The target is a DUF3768 domain-containing protein from Alphaproteobacteria, possibly a single domain of it.

Target sequence: MGQIAETAIEGFVGVYPVCSDCGQTHIVRDGETCWSLLTRTWTLKTVCDTYVCDDCGSEAAPFWKLDKEFRLNRIVRLNDAVRQGHGEHVTVVVTAGLKNRGEEYLIKARRAVADFDQFNVENDPHGEHDFGALILNGEKLFWKIDYFDLTLSAHSPDKANPDITHRVLTIMRASEY

Starting minibinder sequence: MIKKFKDLSPEQKEQVRKIFKALQELGGIPLPFDDDDDDDDDDDDISIKYLNKNTLIIILAPL

Backbone model:
Amino acid sequence: MGQIAETAIEGFVGVYPVCSDCGQTHIVRDGETCWSLLTRTWTLKTVCDTYVCDDCGSEAAPFWKLDKEFRLNRIVRLNDAVRQGHGEHVTVVVTAGLKNRGEEYLIKARRAVADFDQFNVENDPHGEHDFGALILNGEKLFWKIDYFDLTLSAHSPDKANPDITHRVLTIMRASEY
Amino acid sequence: MIKKFKDLSPEQKEQVRKIFKALQELGGIPLPFDDDDDDDDDDDDISIKYLNKNTLIIILAPL
Repeated sequence: MGQIAETAIEGFVGVYPVCSDCGQTHIVRDGETCWSLLTRTWTLKTVCDTYVCDDCGSEAAPFWKLDKEFRLNRIVRLNDAVRQGHGEHVTVVVTAGLKNRGEEYLIKARRAVADFDQFNVENDPHGEHDFGALILNGEKLFWKIDYFDLTLSAHSPDKANPDITHRVLTIMRASEY
Repeated sequence: MIKKFKDLSPEQKEQVRKIFKALQELGGIPLPFDDDDDDDDDDDDISIKYLNKNTLIIILAPL
């Protein structure tokens, strides 16, 4: 498992610096502060190019790593929010087969998806909360969240970053999947 | 804020088409599609619900 170069992970949620000499994570950057008349506090004016490890004093450029647990927690929260009817950059799609059941059924289906909580290792092996199956009035339905870039032309560059991800929640009959 | 597809701006129509295309091509949803253009201009309850015979789109976020 290799380390991620800083430029390759620019914009990724959950990356953190690691000292290249001692392996600790207490990396700081030099900065200049200036006094804010409004807040009556010192505020950051400039972040300098120099890195310093607070543990060993190294000024070497750090390695960058991805916190997989942090990213997963973010993805789950974002997906749960979308499923429950919240979030930015969201589209909900209902397939024609489901629409043909009538408006009352659609409302019940959307509510059932929002209330879904039956995730387990068999149906959600990556733990992302991005797919589920449920029974409504004896009919098996699927719901699924897909991640695209904001131009809707490719997969999202970083599904943990809601500012650059368009989520599409699709609700469908199992026979339409 | 569901609108009829015919009442959408050209930009909004293009976004809807992109969503449908992305779901089919990138999302792996094997929906049967019919590309007959059957614009229904006497129904303003929504919906671009019928991009084709088998597809309903409900757009809940502002365009």

All structures and binding effects here are computed estimates, which only experiments could confirm.

What does I58E do in the binder's second strand?

Computed binding stays about level, and the starting design is kept. The binder's Ile58 shares a backbone hydrogen bond with target Val92, whereas glutamate only grazes Val92 and Val94. The pose also shifts, bringing binder Leu60 against target Leu106, which may offset the lost bond.

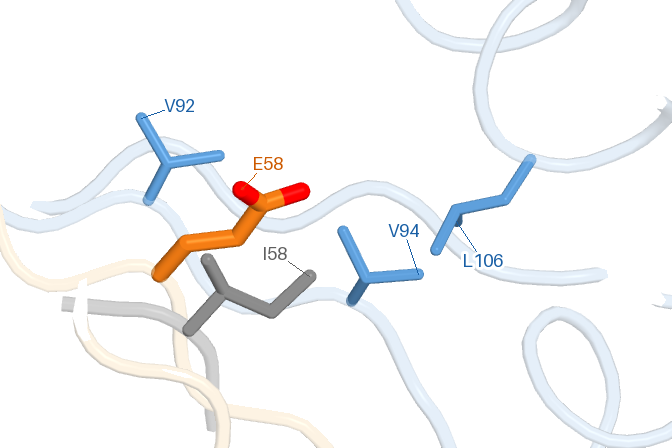
I58E near target Val92, Val94 and Leu106, with the old side chain in gray, the new one in orange and target residues in blue. Dashes in these pictures mark polar contacts in a single prediction; only those that persist from model to model count as bonds in the text.

What happens next door, with I57M?

This variant is expected to be a stronger binder and becomes the best design so far. The binder's Ile57 has no lasting contact with the target, but methionine rests against target Val92 and Val94. Its longer, flexible side chain probably reaches a hydrophobic surface that the branched isoleucine misses.

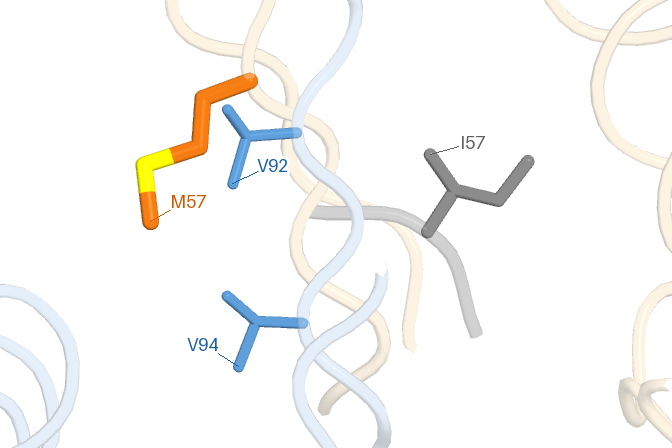
I57M with target Val92 and Val94, the old binder overlaid on the new pose.

How does L26I fare in the binder's first helix?

The predicted effect is negative, so Leu26 stays. Both side chains lie against target Phe148, Ala154 and His155. Elsewhere, binder Ile19 leaves target Val168, Ile58 leaves Val93 and Leu60 leaves Ala96, while Leu60 finds Val93 and Pro62 finds Ala96. Isoleucine branches closer to the backbone and suits helices less well, so it may subtly change how the binder sits.

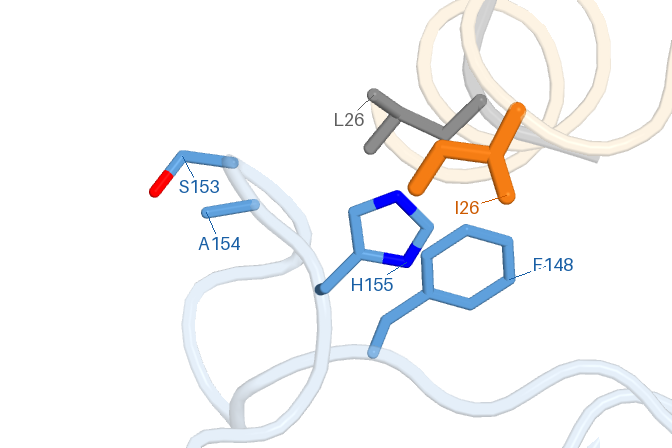
L26I with target Phe148, Ser153, Ala154 and His155.

Does L56V, in the second strand, make a difference?

Computed binding hardly moves, and the mutation is not carried forward. Like leucine, valine forms backbone hydrogen bonds with target Val90 and Val92. It adds contact with target Thr91, while binder Ile19 loses target Val168. Valine is well suited to strands, which may be why the pairing survives.

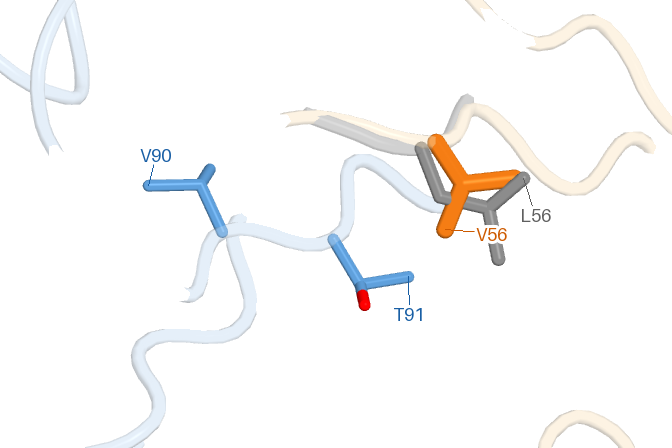
L56V beside target Val90 and Thr91.

What about A61T, in the binder's C-terminal loop?

The modelled interaction is about as strong as before, so Ala61 remains. Alanine sits against target Lys99, whereas threonine merely brushes target Ala96. Neither contact appears to count for much.

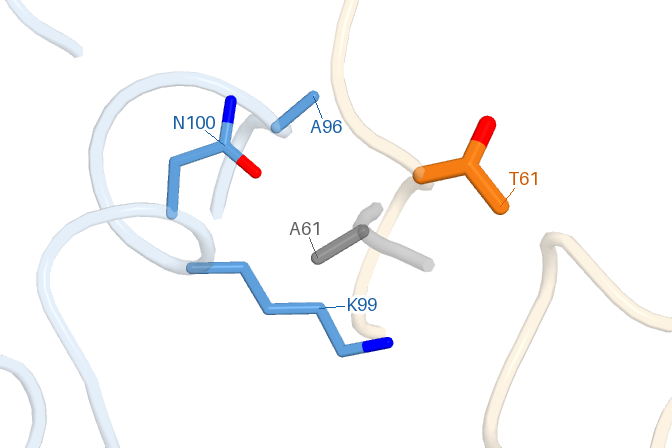
A61T near target Ala96, Lys99 and Asn100.

What follows when I58A and L60S are made together?

Computed binding goes down, and both mutations are dropped. In the best design so far, Ile58 covers target Thr91 and Val93 and makes backbone hydrogen bonds with Val92 and Val94. Alanine retains only the Val92 bond. In the following loop, binder Leu60 touches target Thr95 and Ala96 and bonds to the backbone of Val94 and Ala96, but serine holds none of these.

Binder Asn54 also loses its backbone bond with target Val90, although Leu23 gains Val93. Removing two large hydrophobic side chains seems to loosen the strand pairing, but their separate effects cannot be told apart.

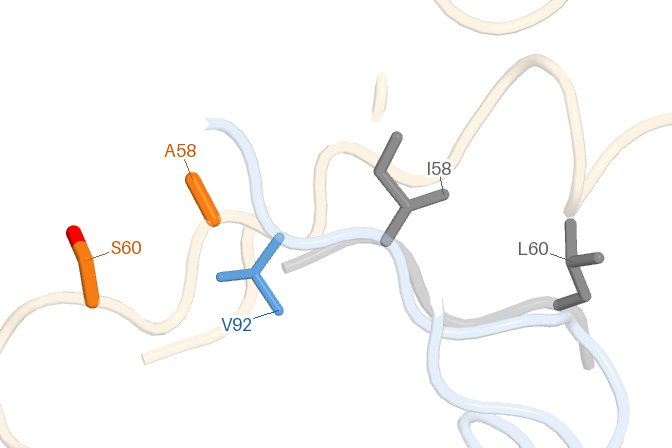
I58A and L60S with target Val92, the old binder overlaid on the new pose.

How do A22V, in the first helix, and P30L, in the loop after it, work as a pair?

The variant is inferior by the score and is set aside. The binder's Ala22 touches target Phe148, and valine extends that contact to Leu152 and Ser153. Pro30 only skims target Glu176, leucine there has no steady partner, and binder Ile19 loses target Val168. Valine might crowd the helix, or the loop might miss proline's stiffness; either mutation could be responsible.

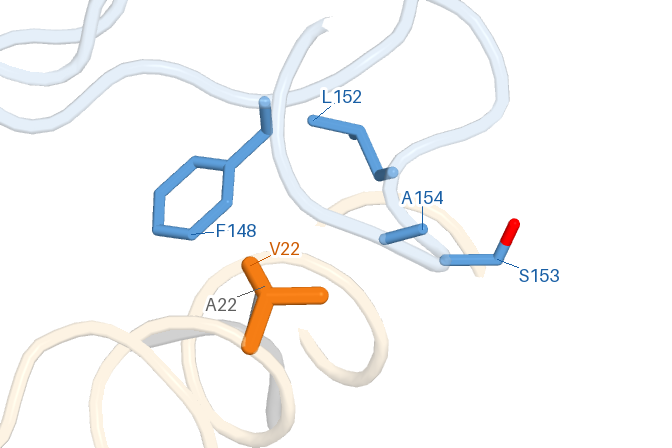
A22V with target Phe148, Leu152, Ser153 and Ala154.

What comes of T55S, at the start of the second strand?

The modelled interaction gets stronger, making this the best design so far. The binder's Thr55 simply leans on target Val90. Serine keeps that contact and adds hydrogen bonds to the backbone of His89 and Val90, perhaps because its hydroxyl turns more freely without the neighboring methyl group.

Nearby, binder Asn54 trades packing on target Glu88 and a backbone bond with Val90 for a hydrogen bond to Glu88 and packing on His89. Binder Leu60 gains target Val93, while Met57 loses Val94.

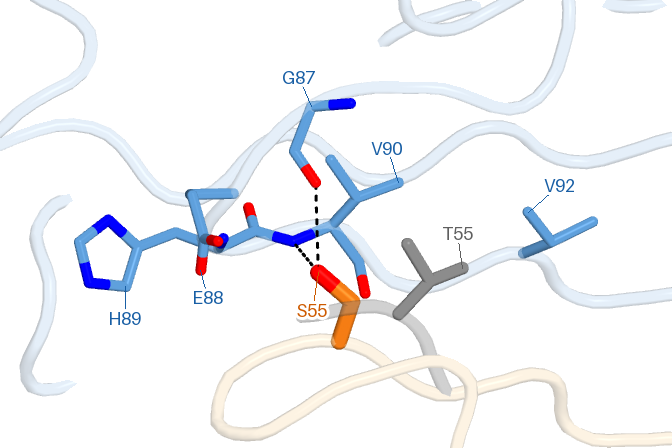
T55S with target Gly87, Glu88, His89, Val90 and Val92.

What is the effect of L56G?

This variant is expected to be a weaker binder, so Leu56 is retained. Leucine pairs with the backbone of target Val90 and Val92 and lies against Thr91, while glycine scarcely reaches Val90. Binder Asn54 loses its hold on target Glu88 and His89, and Ser55 its bond to Val90. New contacts from binder residues 57 to 59 to target Thr91 and Val92 apparently do not compensate. Glycine's flexibility and lack of a side chain probably let this end of the strand slip.

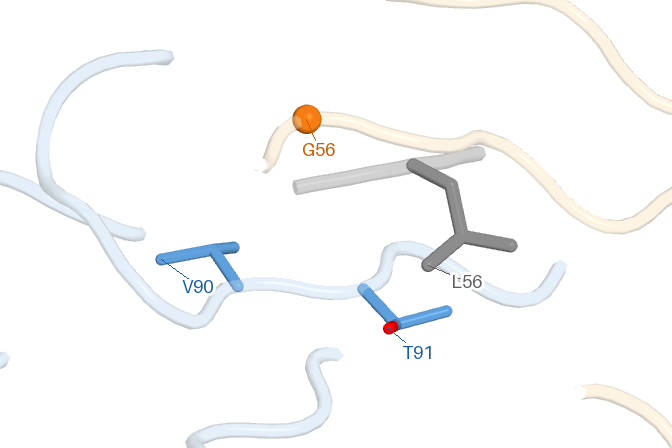
L56G next to target Val90 and Thr91.

And S47E, in the binder's first strand?

Computed binding goes up, and the mutation joins the best design so far. Serine is at the very edge of contact with target Lys99, whereas the longer, negatively charged glutamate forms a salt bridge with it. That charge pair is the likely source of the gain, which comes despite binder Leu60 losing its packing on target Ala96.

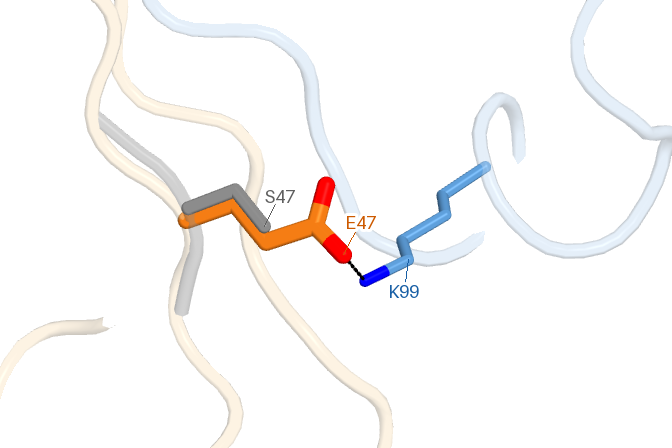
S47E with target Lys99.

What does G27A change in the first helix?

The predicted effect is neutral, and Gly27 stays. Glycine's backbone hydrogen-bonds to target Lys144, while alanine gives up that bond and touches target Asp146. Binder Leu23 loses Asp146, and Leu60 regains target Ala96. A methyl group seems to fit here, with gains and losses roughly cancelling.

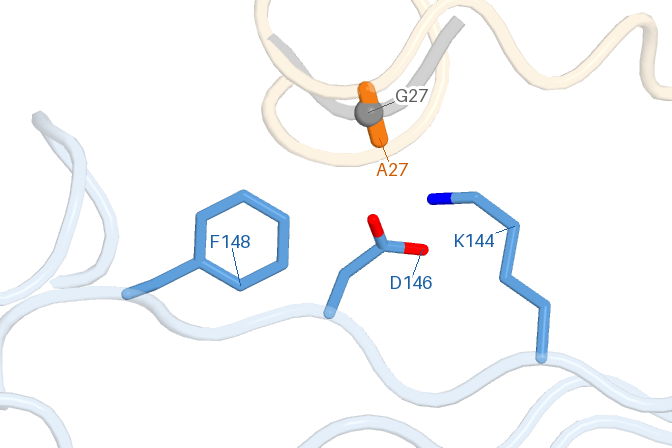
G27A near target Lys144, Asp146 and Phe148.

How does the design respond to L23Y, one helical turn earlier?

The modelled interaction gets much weaker, and the mutation is discarded. The binder's Leu23 nestles against target Asp146, Phe148 and Val168. Tyrosine keeps the latter two and both touches and hydrogen-bonds to Thr170, and binder Ala22 gains target Leu152.

However, binder Gly27 loses its bond to target Lys144, Ile29 loses Thr170, and Ile58 loses Val93. The bulky ring probably displaces its neighbors, costing more than its hydrogen bond returns.

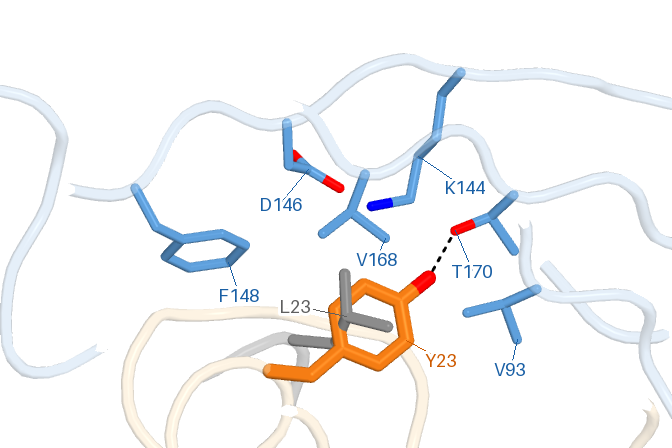
L23Y among target Val93, Lys144, Asp146, Phe148, Val168 and Thr170.

Where does L56Y lead?

By the score it is far inferior, so leucine again stays. Tyrosine keeps the backbone bonds with target Val90 and Val92 and the contact with Thr91. Binder Ser55 switches a hydrogen bond from target His89 to Gly87, and Gln15 picks up target Leu152. These small changes do not explain so large a drop. Taken with the valine and glycine variants, the result suggests that position 56 suits a medium-sized aliphatic side chain.

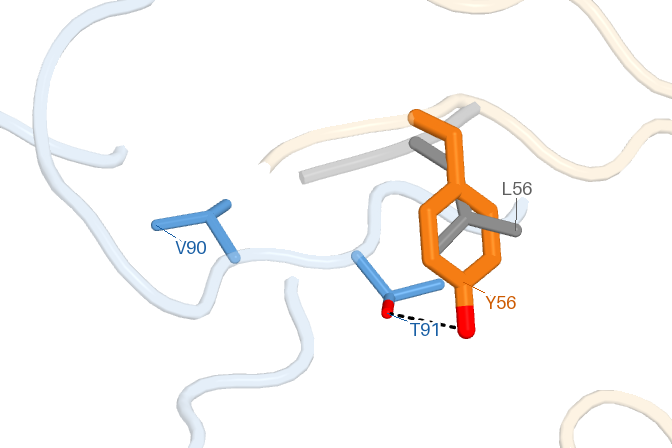
L56Y beside target Val90 and Thr91.

What happens with G27K?

Computed binding goes down sharply, and Gly27 is kept. Lysine forms a salt bridge with target Asp146 and lies against Asp146 and Phe148, but the backbone bond to target Lys144 disappears and binder Ile29 loses target Thr170. Alanine gave up the same bond at little predicted cost, so lysine's bulk, or its positive charge near Lys144, is the likelier problem.

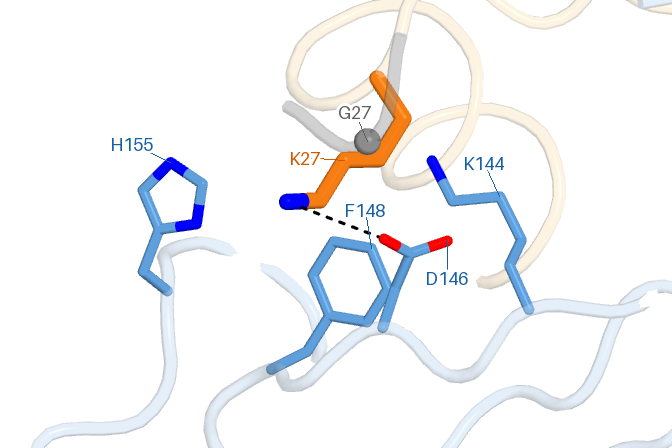
G27K with target Lys144, Asp146, Phe148 and His155.

What do F20L, in the first helix, and L63Q, at the C-terminus, do together?

The predicted effect is positive, and both enter the best design so far. The binder's Phe20 has no persistent target contact, but leucine settles against target Val93. Neither leucine nor glutamine at position 63 engages the target steadily. Binder Leu23 also gains Val93 and Ile59 gains Val94, while Ile29 loses target Thr170. Closer hydrophobic packing around Val93 is a plausible reason, though neither mutation is tested alone.

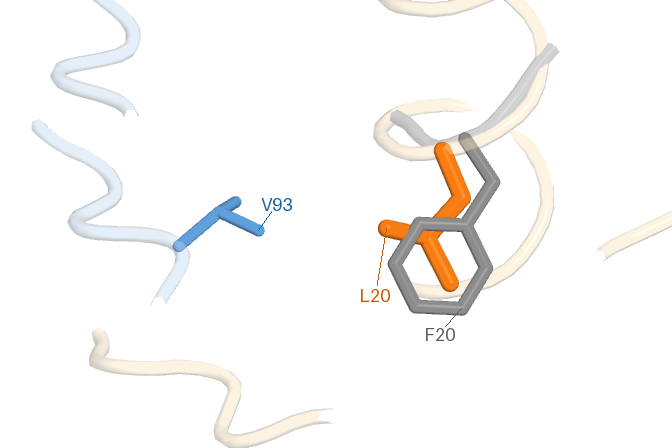
F20L with target Val93.

How does P62E, in the C-terminal loop, compare?

It is expected to bind about as well, and Pro62 remains. Proline rests on target Ala96, whereas glutamate touches and hydrogen-bonds to target Asn100. Binder Leu20 loses target Val93 and Ile59 loses Val94, so the new polar contact may only balance the lost packing.

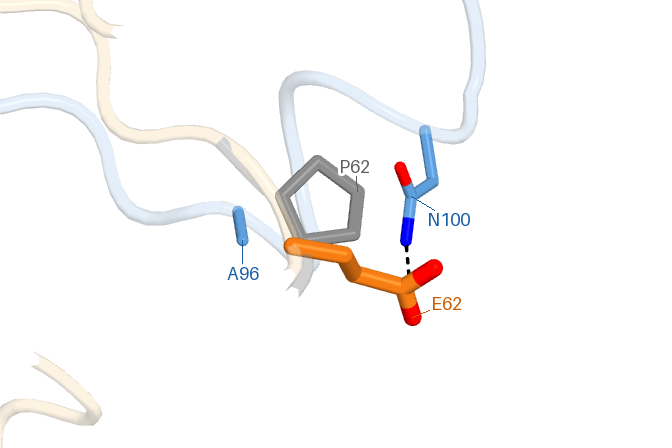
P62E near target Ala96 and Asn100.

And what about P62A at the same position?

Computed binding is again essentially unchanged, so proline stays. Alanine makes only glancing contact with target Ala96 and Asn100. Binder Leu20 loses target Val93, and Ile59 loses Val94 and Leu106. The contacts do not explain why this costs so little, but both substitutions suggest that position 62 is tolerant.

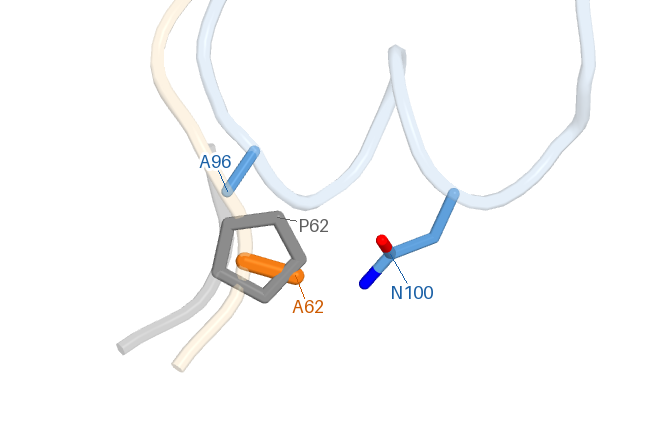
P62A near target Ala96 and Asn100.

Which design comes out best overall?

It carries F20L, S47E, T55S, I57M and L63Q. It is expected to be a much stronger binder than the starting design, and its interface is predicted with confidence.

Final sequence: MIKKFKDLSPEQKEQVRKILKALQELGGIPLPFDDDDDDDDDDDDIEIKYLNKNSLMIILAPQ

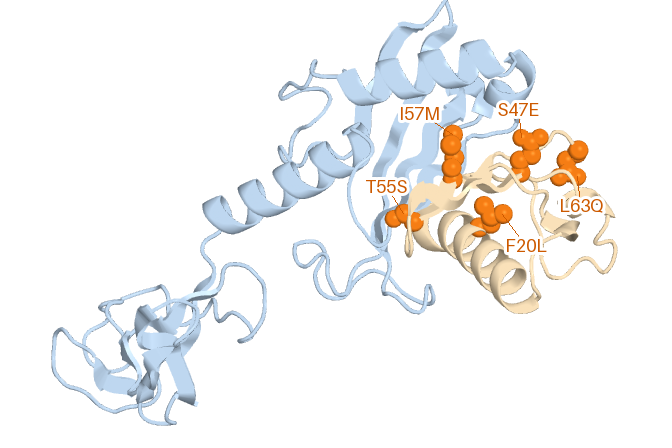
The whole final complex, with the target in pale blue, the binder in pale orange and side chains that differ from the start as orange spheres.

What does this target want from a binder?

The predictions favor a strand that pairs with the target backbone at Val90, Val92 and Val94, through binder Leu56, Ile58 and Leu60. Hydrophobic side chains accompany that pairing: leucine or valine at 56, methionine at 57 reaching target Val92 and Val94, and Ile58, Ile59 and Leu60 covering the surface around Val93. Polar contacts flank it, with binder Ser55 bonding to the target backbone, Asn54 to target Glu88, and Glu47 pairing with target Lys99.

They also favor a snug, nonpolar helix face. Binder Ile19 meets target Thr91 and Leu152, Leu20 and Leu23 meet Val93, and Ala22, Leu23 and Leu26 gather around Phe148. Binder position 27 suits glycine or alanine, while positions 61 and 62 tolerate the substitutions tried.

The predictions argue against tyrosine at binder positions 23 or 56, lysine at 27, glycine at 56 and isoleucine at 26, as well as the pairs I58A with L60S and A22V with P30L. New hydrogen bonds and salt bridges appear to help when they come without crowding the existing packing.